A binder at this site has to cover a nonpolar patch while satisfying the acidic side chains and exposed loop backbone around it. The target is a glutaredoxin from Dokdonella, and the binder is a nanobody of 119 residues.

Target sequence: MLRRTLLALALVVGTMSVAGAQPALSDIHAPKVTMYATATCGYCAKARTWFTEHDVQWEERDIEKSASAAAEWKAAGGVGTPLIVIGEAKINGFDEAKIGAELAKYAGKRS

Starting nanobody: QVQLQESGGGLVQPGGSLRLSCAASGFTLSVTSMSWVRQAPGEGREWVSSIRAFWGTTYYADSVKGRFTIARDNVKNTLYLLMDSLKSDDTAVYYCARQRGGAGTQDSWGQGTQVTVSS

In silico complex, binder last:
Amino acid sequence: MLRRTLLALALVVGTMSVAGAQPALSDIHAPKVTMYATATCGYCAKARTWFTEHDVQWEERDIEKSASAAAEWKAAGGVGTPLIVIGEAKINGFDEAKIGAELAKYAGKRS
Amino acid sequence: QVQLQESGGGLVQPGGSLRLSCAASGFTLSVTSMSWVRQAPGEGREWVSSIRAFWGTTYYADSVKGRFTIARDNVKNTLYLLMDSLKSDDTAVYYCARQRGGAGTQDSWGQGTQVTVSS
Repeated sequence: MLRRTLLALALVVGTMSVAGAQPALSDIHAPKVTMYATATCGYCAKARTWFTEHDVQWEERDIEKSASAAAEWKAAGGVGTPLIVIGEAKINGFDEAKIGAELAKYAGKRS
Repeated sequence: QVQLQESGGGLVQPGGSLRLSCAASGFTLSVTSMSWVRQAPGEGREWVSSIRAFWGTTYYADSVKGRFTIARDNVKNTLYLLMDSLKSDDTAVYYCARQRGGAGTQDSWGQGTQVTVSS
């Protein structure tokens, strides 16, 4: 009885402390990023990879599958895909330097 | 190739302070989310602190809030952990790690630096 309980306690202790598992990090003040895209757009594929590699969350709107997305894209001055919107900034094309510079403007707003 | 090298650990008395450094090469620190993680003797690894790519929001484990500060120097491409009011429970090997993806996944680790707080 006690020896089985001790083994169970040891197993519980051994499995309860996993330091590699960190809590989900949220930042409600992170910039809102929207990408207007198409499924076959090569630079859109590069943008998806870049956002993931750099820990950037984004919303994607397909302008071929959604008439409302196409209207938003046109109203925002889209001239191809991707159109990347960060707050009020509108960036035509996948320009890493411009995207990074816009994201960096949100520095110092929260800590 | 990505390399991370921690330094600045040592032996310190309770209540003391240390500054850990993590020199990064092969990638740009300012556009990368980074973490400090520690491993105490006989325990698993414990997340300590993170800093977000670009806008630099900082996060701390409850056990270190108010005592530790994560910072980065983009000119030196170096991450820091400023540790104040150190306790014996802070004794561990400290690692810096590069975070990739939105779930805080670490894909590169340094070799670690030993911090010992003797009571």

Numbering runs sequentially along each chain and follows no antibody scheme. All structures and outcomes here are computed, and none has been confirmed by experiment. Each round makes one replacement in the best design so far, called the reference, and compares the two.

The series opens in CDR1 with glutamate in place of Val31. The valine rests against target His54 and hydrogen-bonds to it through its own backbone. With glutamate, the binder is predicted to bind more avidly, and this variant becomes the reference. The backbone bond survives while the packing disappears, so the contacts do not explain the gain.

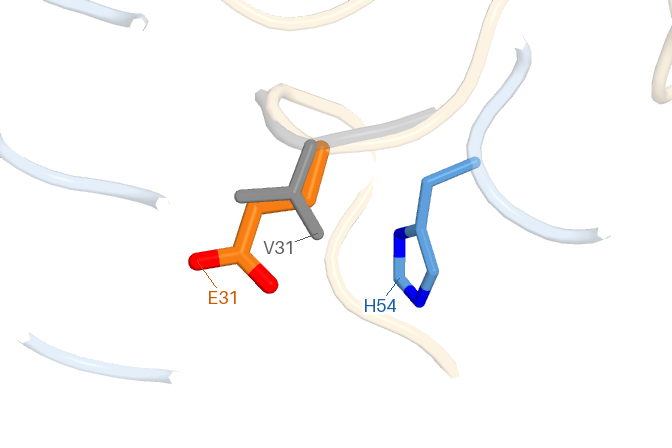
Glutamate in place of Val31 beside target His54, with the old binder laid onto the new pose, the old side chain gray, the new one orange and the target blue. Throughout, dashed lines are the polar contacts of just the one model drawn; the discussion ignores those that don't recur across predictions.

The next round puts leucine in place of Trp55 in CDR2. The tryptophan hydrogen-bonds to target Asp27 and lies across target Ala30, Pro31, Leu103 and Tyr106. Judged against the reference, leucine confers greatly diminished predicted binding and is dropped. The variant cannot be placed reliably on the target. A short, branched side chain probably lacks the reach and flat face to cover this patch.

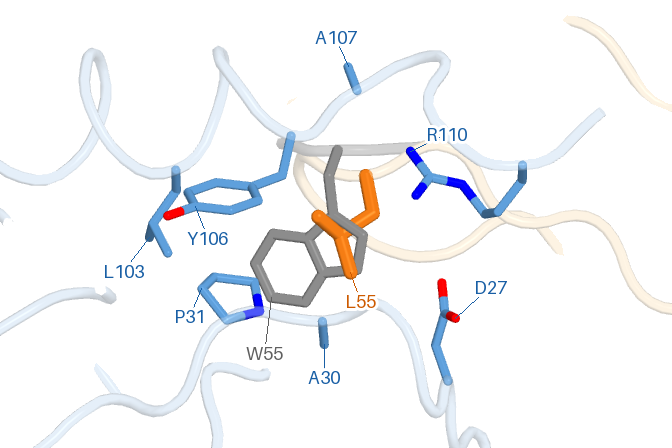
Leucine in place of Trp55, with target Asp27, Ala30, Pro31, Leu103 and Tyr106.

One position earlier comes methionine in place of Phe54, whose ring sits among target Trp50, His54, Val56, Gly100 and Leu103. The computed verdict is that this change strongly destabilizes binding, so phenylalanine stays. No dependable bound arrangement emerges. Methionine is nonpolar but flexible, which suggests that this pocket asks for a particular shape as well as a greasy surface.

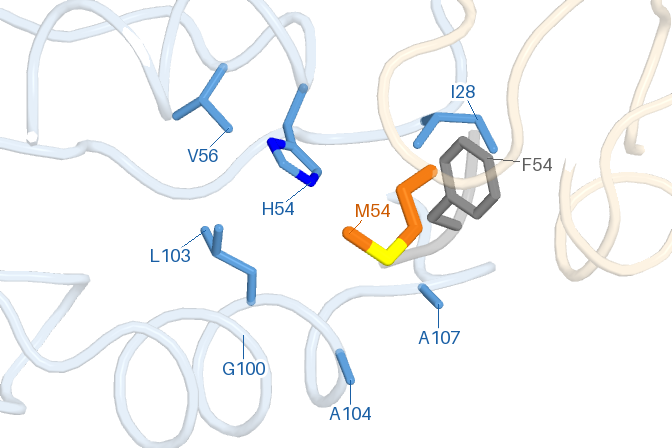
Methionine in place of Phe54, near target His54, Val56, Gly100 and Leu103.

Tryptophan in place of Phe54 brings a larger aromatic group to the same cluster around target Trp50 and Leu103. This form is expected to grip the target far less tightly and is set aside. Its position on the target is uncertain, leaving no contacts to interpret. The fused rings may be too bulky for a space that accommodates a phenyl group.

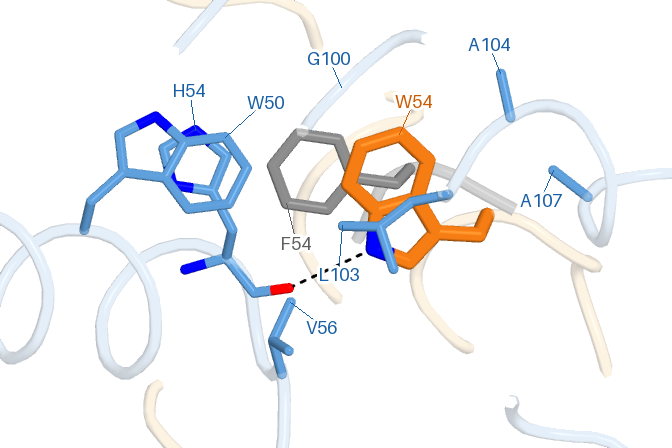
Tryptophan in place of Phe54, among target Trp50, His54, Val56 and Leu103.

Valine in place of Phe54 exchanges the ring lying against target Trp50, Val56 and Leu103 for a compact, branched group. With valine, the binder is predicted to bind much less avidly, and the reference stands. The modelling yields no trustworthy complex. Valine presumably leaves much of the pocket empty, consistent with a need for matching size and shape.

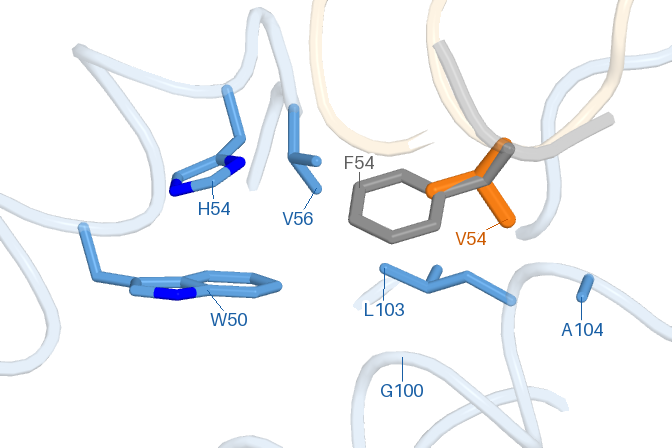
Valine in place of Phe54, laid onto the earlier design's pose, with target Trp50, His54, Val56 and Leu103.

Another round tries tyrosine in place of Trp55, the residue that links target Asp27 with the patch of Ala30, Pro31, Leu103 and Tyr106. Against the reference, tyrosine confers improved predicted binding, and it is carried forward with Glu31. It covers the same patch, gives up the Asp27 bond and pairs its backbone with that of target Gly108. Elsewhere, binder Gly101 and Gly104 gain backbone hydrogen bonds to target Thr52 and Gln22, respectively. Binder Trp47 leaves target Leu25, and binder Arg52 and Tyr59 lose polar links to target Asp27. The smaller ring plausibly preserves aromatic packing while letting the loops settle differently.

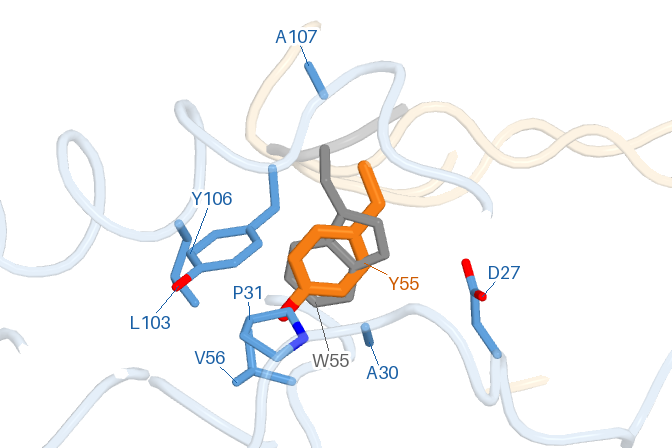
Tyrosine in place of Trp55, with target Asp27, Ala30, Pro31, Leu103 and Tyr106.

Also in CDR2 is histidine in place of Arg52. The arginine lies against target Asp55, forming a salt bridge with its side chain and a hydrogen bond with its backbone. The replacement is modelled as strongly destabilizing for binding and is not kept. Histidine retains the packing and backbone bond and touches target Leu25, while binder Ser50 gains a hydrogen bond to target Gln22. The salt bridge is gone, however, and the likely trouble is that a short, mostly neutral side chain cannot balance the aspartate's charge.

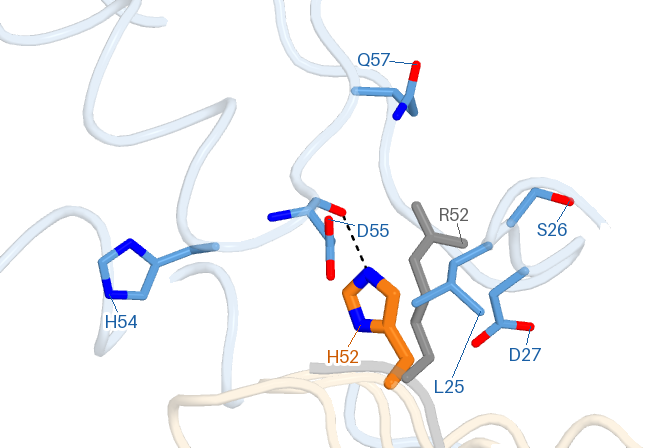
Histidine in place of Arg52, near target Leu25, Asp27 and Asp55.

In CDR3, proline in place of Gln106 alters a residue that only grazes target Gly14, Thr15, Met16, Val18 and Gln22. The proline form is predicted to grip less tightly, so glutamine remains. Proline makes no lasting contact, and the binder shifts on the target. Binder Gly101 loses its bond to target Thr52, and binder Ala103 and Gly104 disengage from target Gln22. The cost may be indirect, arising from a change in how the loop sits.

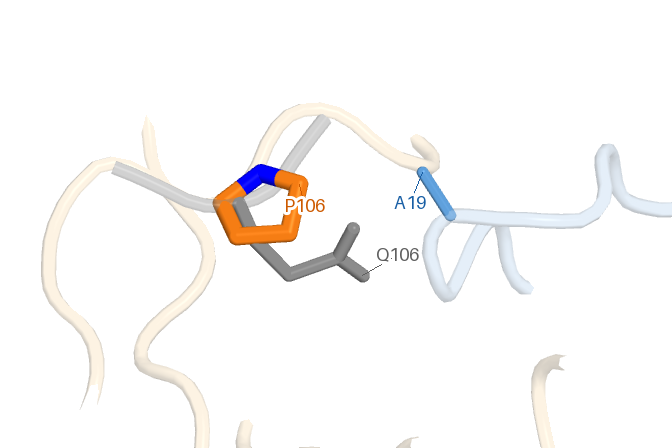
Proline in place of Gln106 near target Ala19, with the old binder laid onto the new pose.

Next is glutamate in place of Tyr59, a CDR2 residue that leans on target Pro23 in the reference. This replacement confers sharply diminished computed binding and is discarded. Glutamate touches target Pro23 and Leu25, and binder Arg52 gains a salt bridge to target Asp27. Yet binder Thr57 and Ala103 lose their packing against target Asp27 and Gln22, and binder Gly101 loses its bond to target Thr52. Trading a ring for a negative charge near an acidic loop may unsettle the wider interface.

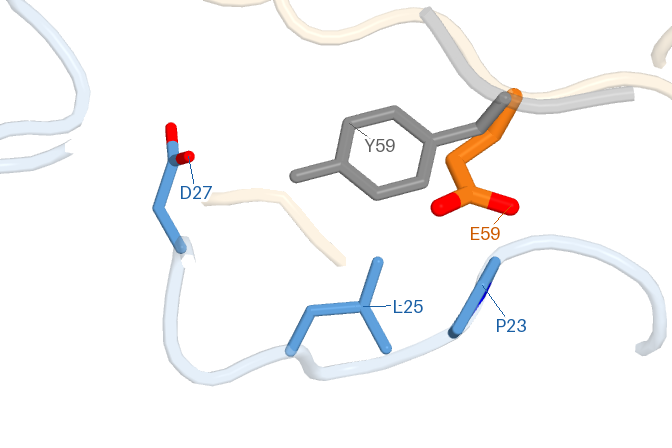
Glutamate in place of Tyr59, with target Pro23, Leu25 and Asp27.

Tyrosine in place of Thr57 enlarges a side chain that both nestles against target Asp27 and hydrogen-bonds to it. With tyrosine, the binder is expected to bind far less avidly, and threonine is retained. The ring meets target Arg110 instead, while CDR3 loses contacts with target Thr52 and Gln22. Both residues carry a hydroxyl, but tyrosine probably holds it too far out to serve the aspartate.

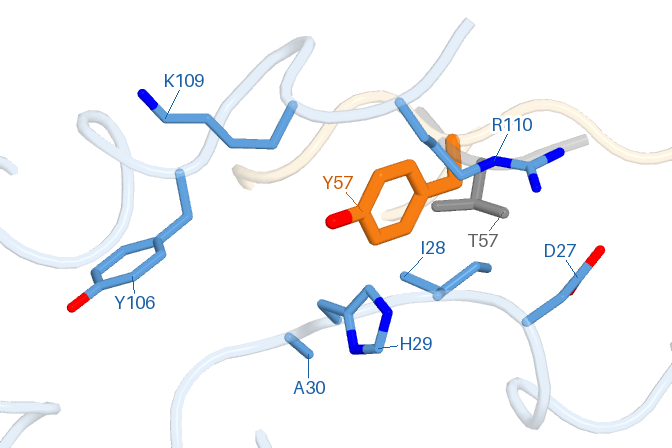
Tyrosine in place of Thr57, near target Asp27, Ala30, Tyr106 and Arg110.

In CDR3, tyrosine in place of Arg100 changes a residue that lies along target Glu53 and forms a salt bridge with it. The predicted effect on binding is strongly destabilizing, leaving the reference unchanged. Tyrosine still touches the glutamate but cannot pair with its charge, and binder Ala103 and Gly104 lose hold of target Gln22. The missing salt bridge is a likely cause.

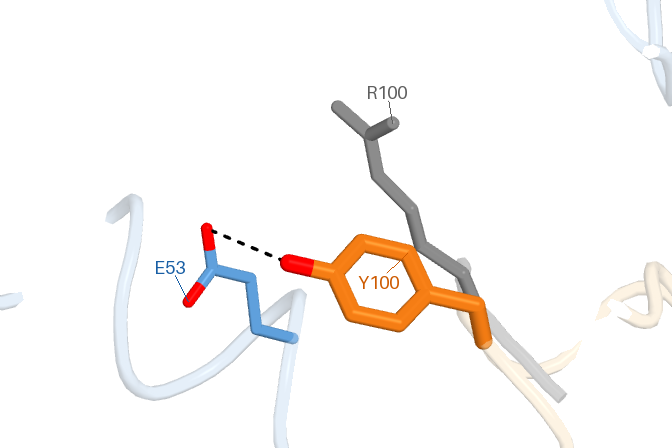
Tyrosine in place of Arg100, beside target Glu53.

Back in CDR1, phenylalanine goes in place of Thr32, which has no persistent contact with the target. The phenylalanine form is computed to grip more tightly and becomes the reference, keeping Glu31 and Tyr55. The ring settles against target His54. Binder Ser50 gains a hydrogen bond to target Gln22, and binder Arg52 a salt bridge to target Asp27. Binder Gly101 switches its backbone partner from target Thr52 to Glu53, while binder Gly104 loses its bond to target Gln22. New packing from an idle position probably helps, perhaps together with these polar adjustments.

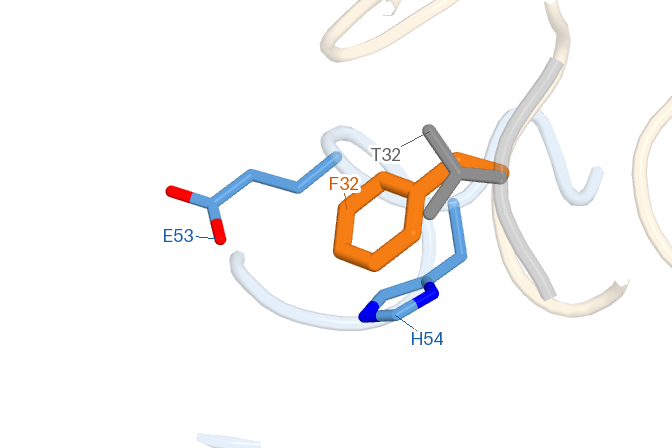
Phenylalanine in place of Thr32, with target Glu53 and His54.

Tyrosine in place of Gly102 adds a ring in CDR3, where the glycine's backbone hydrogen-bonds to target Asp55. Compared with the reference, it confers much weaker predicted binding and is not adopted. Tyrosine touches target Pro23, Ala24 and Asp55 and hydrogen-bonds to the backbone of target Leu25. The glycine's original bond disappears, along with the links from binder Gly101 to target Glu53 and from binder Ala103 to target Gln22. Making room for the ring seems to disturb the loop by more than its new contacts repay.

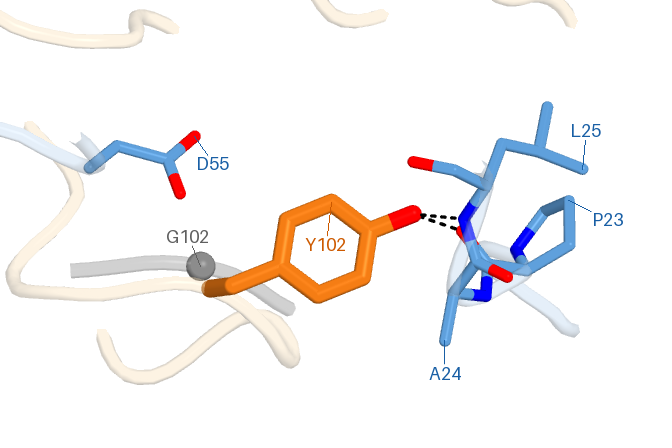
Tyrosine in place of Gly102, among target Pro23, Ala24, Leu25 and Asp55.

The following round puts threonine in place of Gln106, which now just brushes target Gln22. With threonine, the binder is predicted to bind less avidly, so glutamine stays. Threonine finds no stable partner, and the contacts offer little explanation. Since proline also falls short, glutamine may support the loop in a way that its slight contact does not reveal.

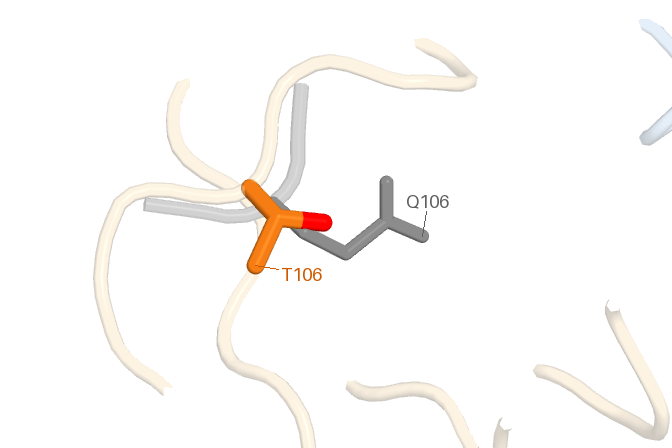
Threonine in place of Gln106, with the old binder laid onto the new pose and no target residue close enough to draw.

Histidine in place of Arg100 revisits the salt bridge with target Glu53. The computed verdict is destabilizing for binding, and arginine is kept. Histidine rests against the glutamate without forming an ion pair. As with tyrosine at this position, contact alone appears to be a poor substitute for positive charge.

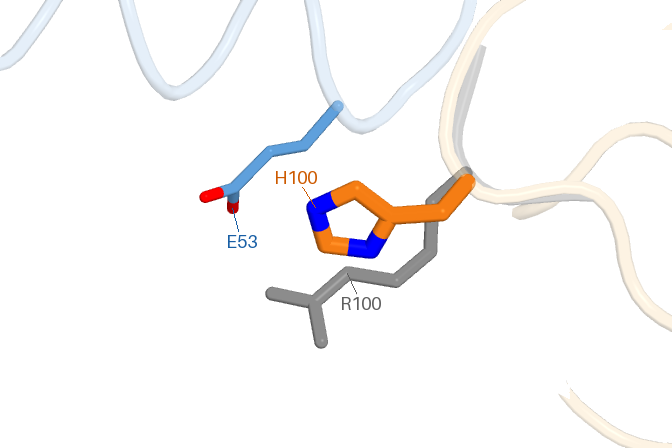
Histidine in place of Arg100 beside target Glu53, with the old binder laid onto the new pose.

Asparagine in place of Gly104 adds a polar side chain where CDR3 only skims target Gln22. This form is expected to grip about as tightly as the reference, which stays in place. Asparagine and target Gln22 form hydrogen bonds involving each residue's backbone, and binder Trp47 gains a backbone bond with target Gly20. These bonds may merely offset the cost of removing water from the polar groups.

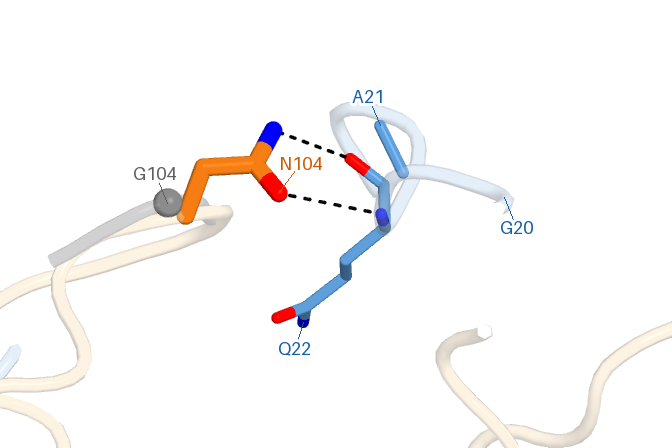
Asparagine in place of Gly104, near target Gly20, Ala21 and Gln22.

The highest-ranked variant carries glutamate in place of Val31, phenylalanine in place of Thr32 and tyrosine in place of Trp55. Its predicted binding is far better than that of the starting nanobody, and its interface is modelled with confidence.

Final nanobody: QVQLQESGGGLVQPGGSLRLSCAASGFTLSEFSMSWVRQAPGEGREWVSSIRAFYGTTYYADSVKGRFTIARDNVKNTLYLLMDSLKSDDTAVYYCARQRGGAGTQDSWGQGTQVTVSS

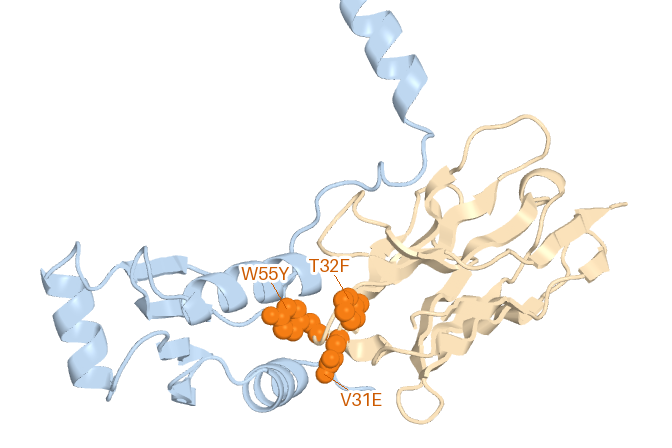
The whole final complex, with the target pale blue, the binder pale orange and the changed side chains Glu31, Phe32 and Tyr55 as orange spheres.

The predictions favor a binder built around closely fitted aromatic rings. Binder position 54 prefers phenylalanine against target Trp50, Val56, Gly100 and Leu103, with methionine, tryptophan and valine all far behind. At binder position 55, tyrosine suits the patch around target Pro31 and Tyr106 better than tryptophan, while leucine fares badly. Near target His54, binder Phe32 adds packing, and binder Glu31 is favored for reasons that remain unclear.

Around these rings, the predictions favor specific partners for the target's acids: binder Arg52 for Asp27 and Asp55, binder Arg100 for Glu53, and the short hydroxyl side chain of binder Thr57 for Asp27. They also favor keeping the binder's Tyr59, Gly102 and Gln106, while position 104 accepts glycine or asparagine. The changes to avoid are removing either arginine's charge, putting glutamate at position 59 and crowding positions 57 or 102 with a large ring, even one that makes new contacts.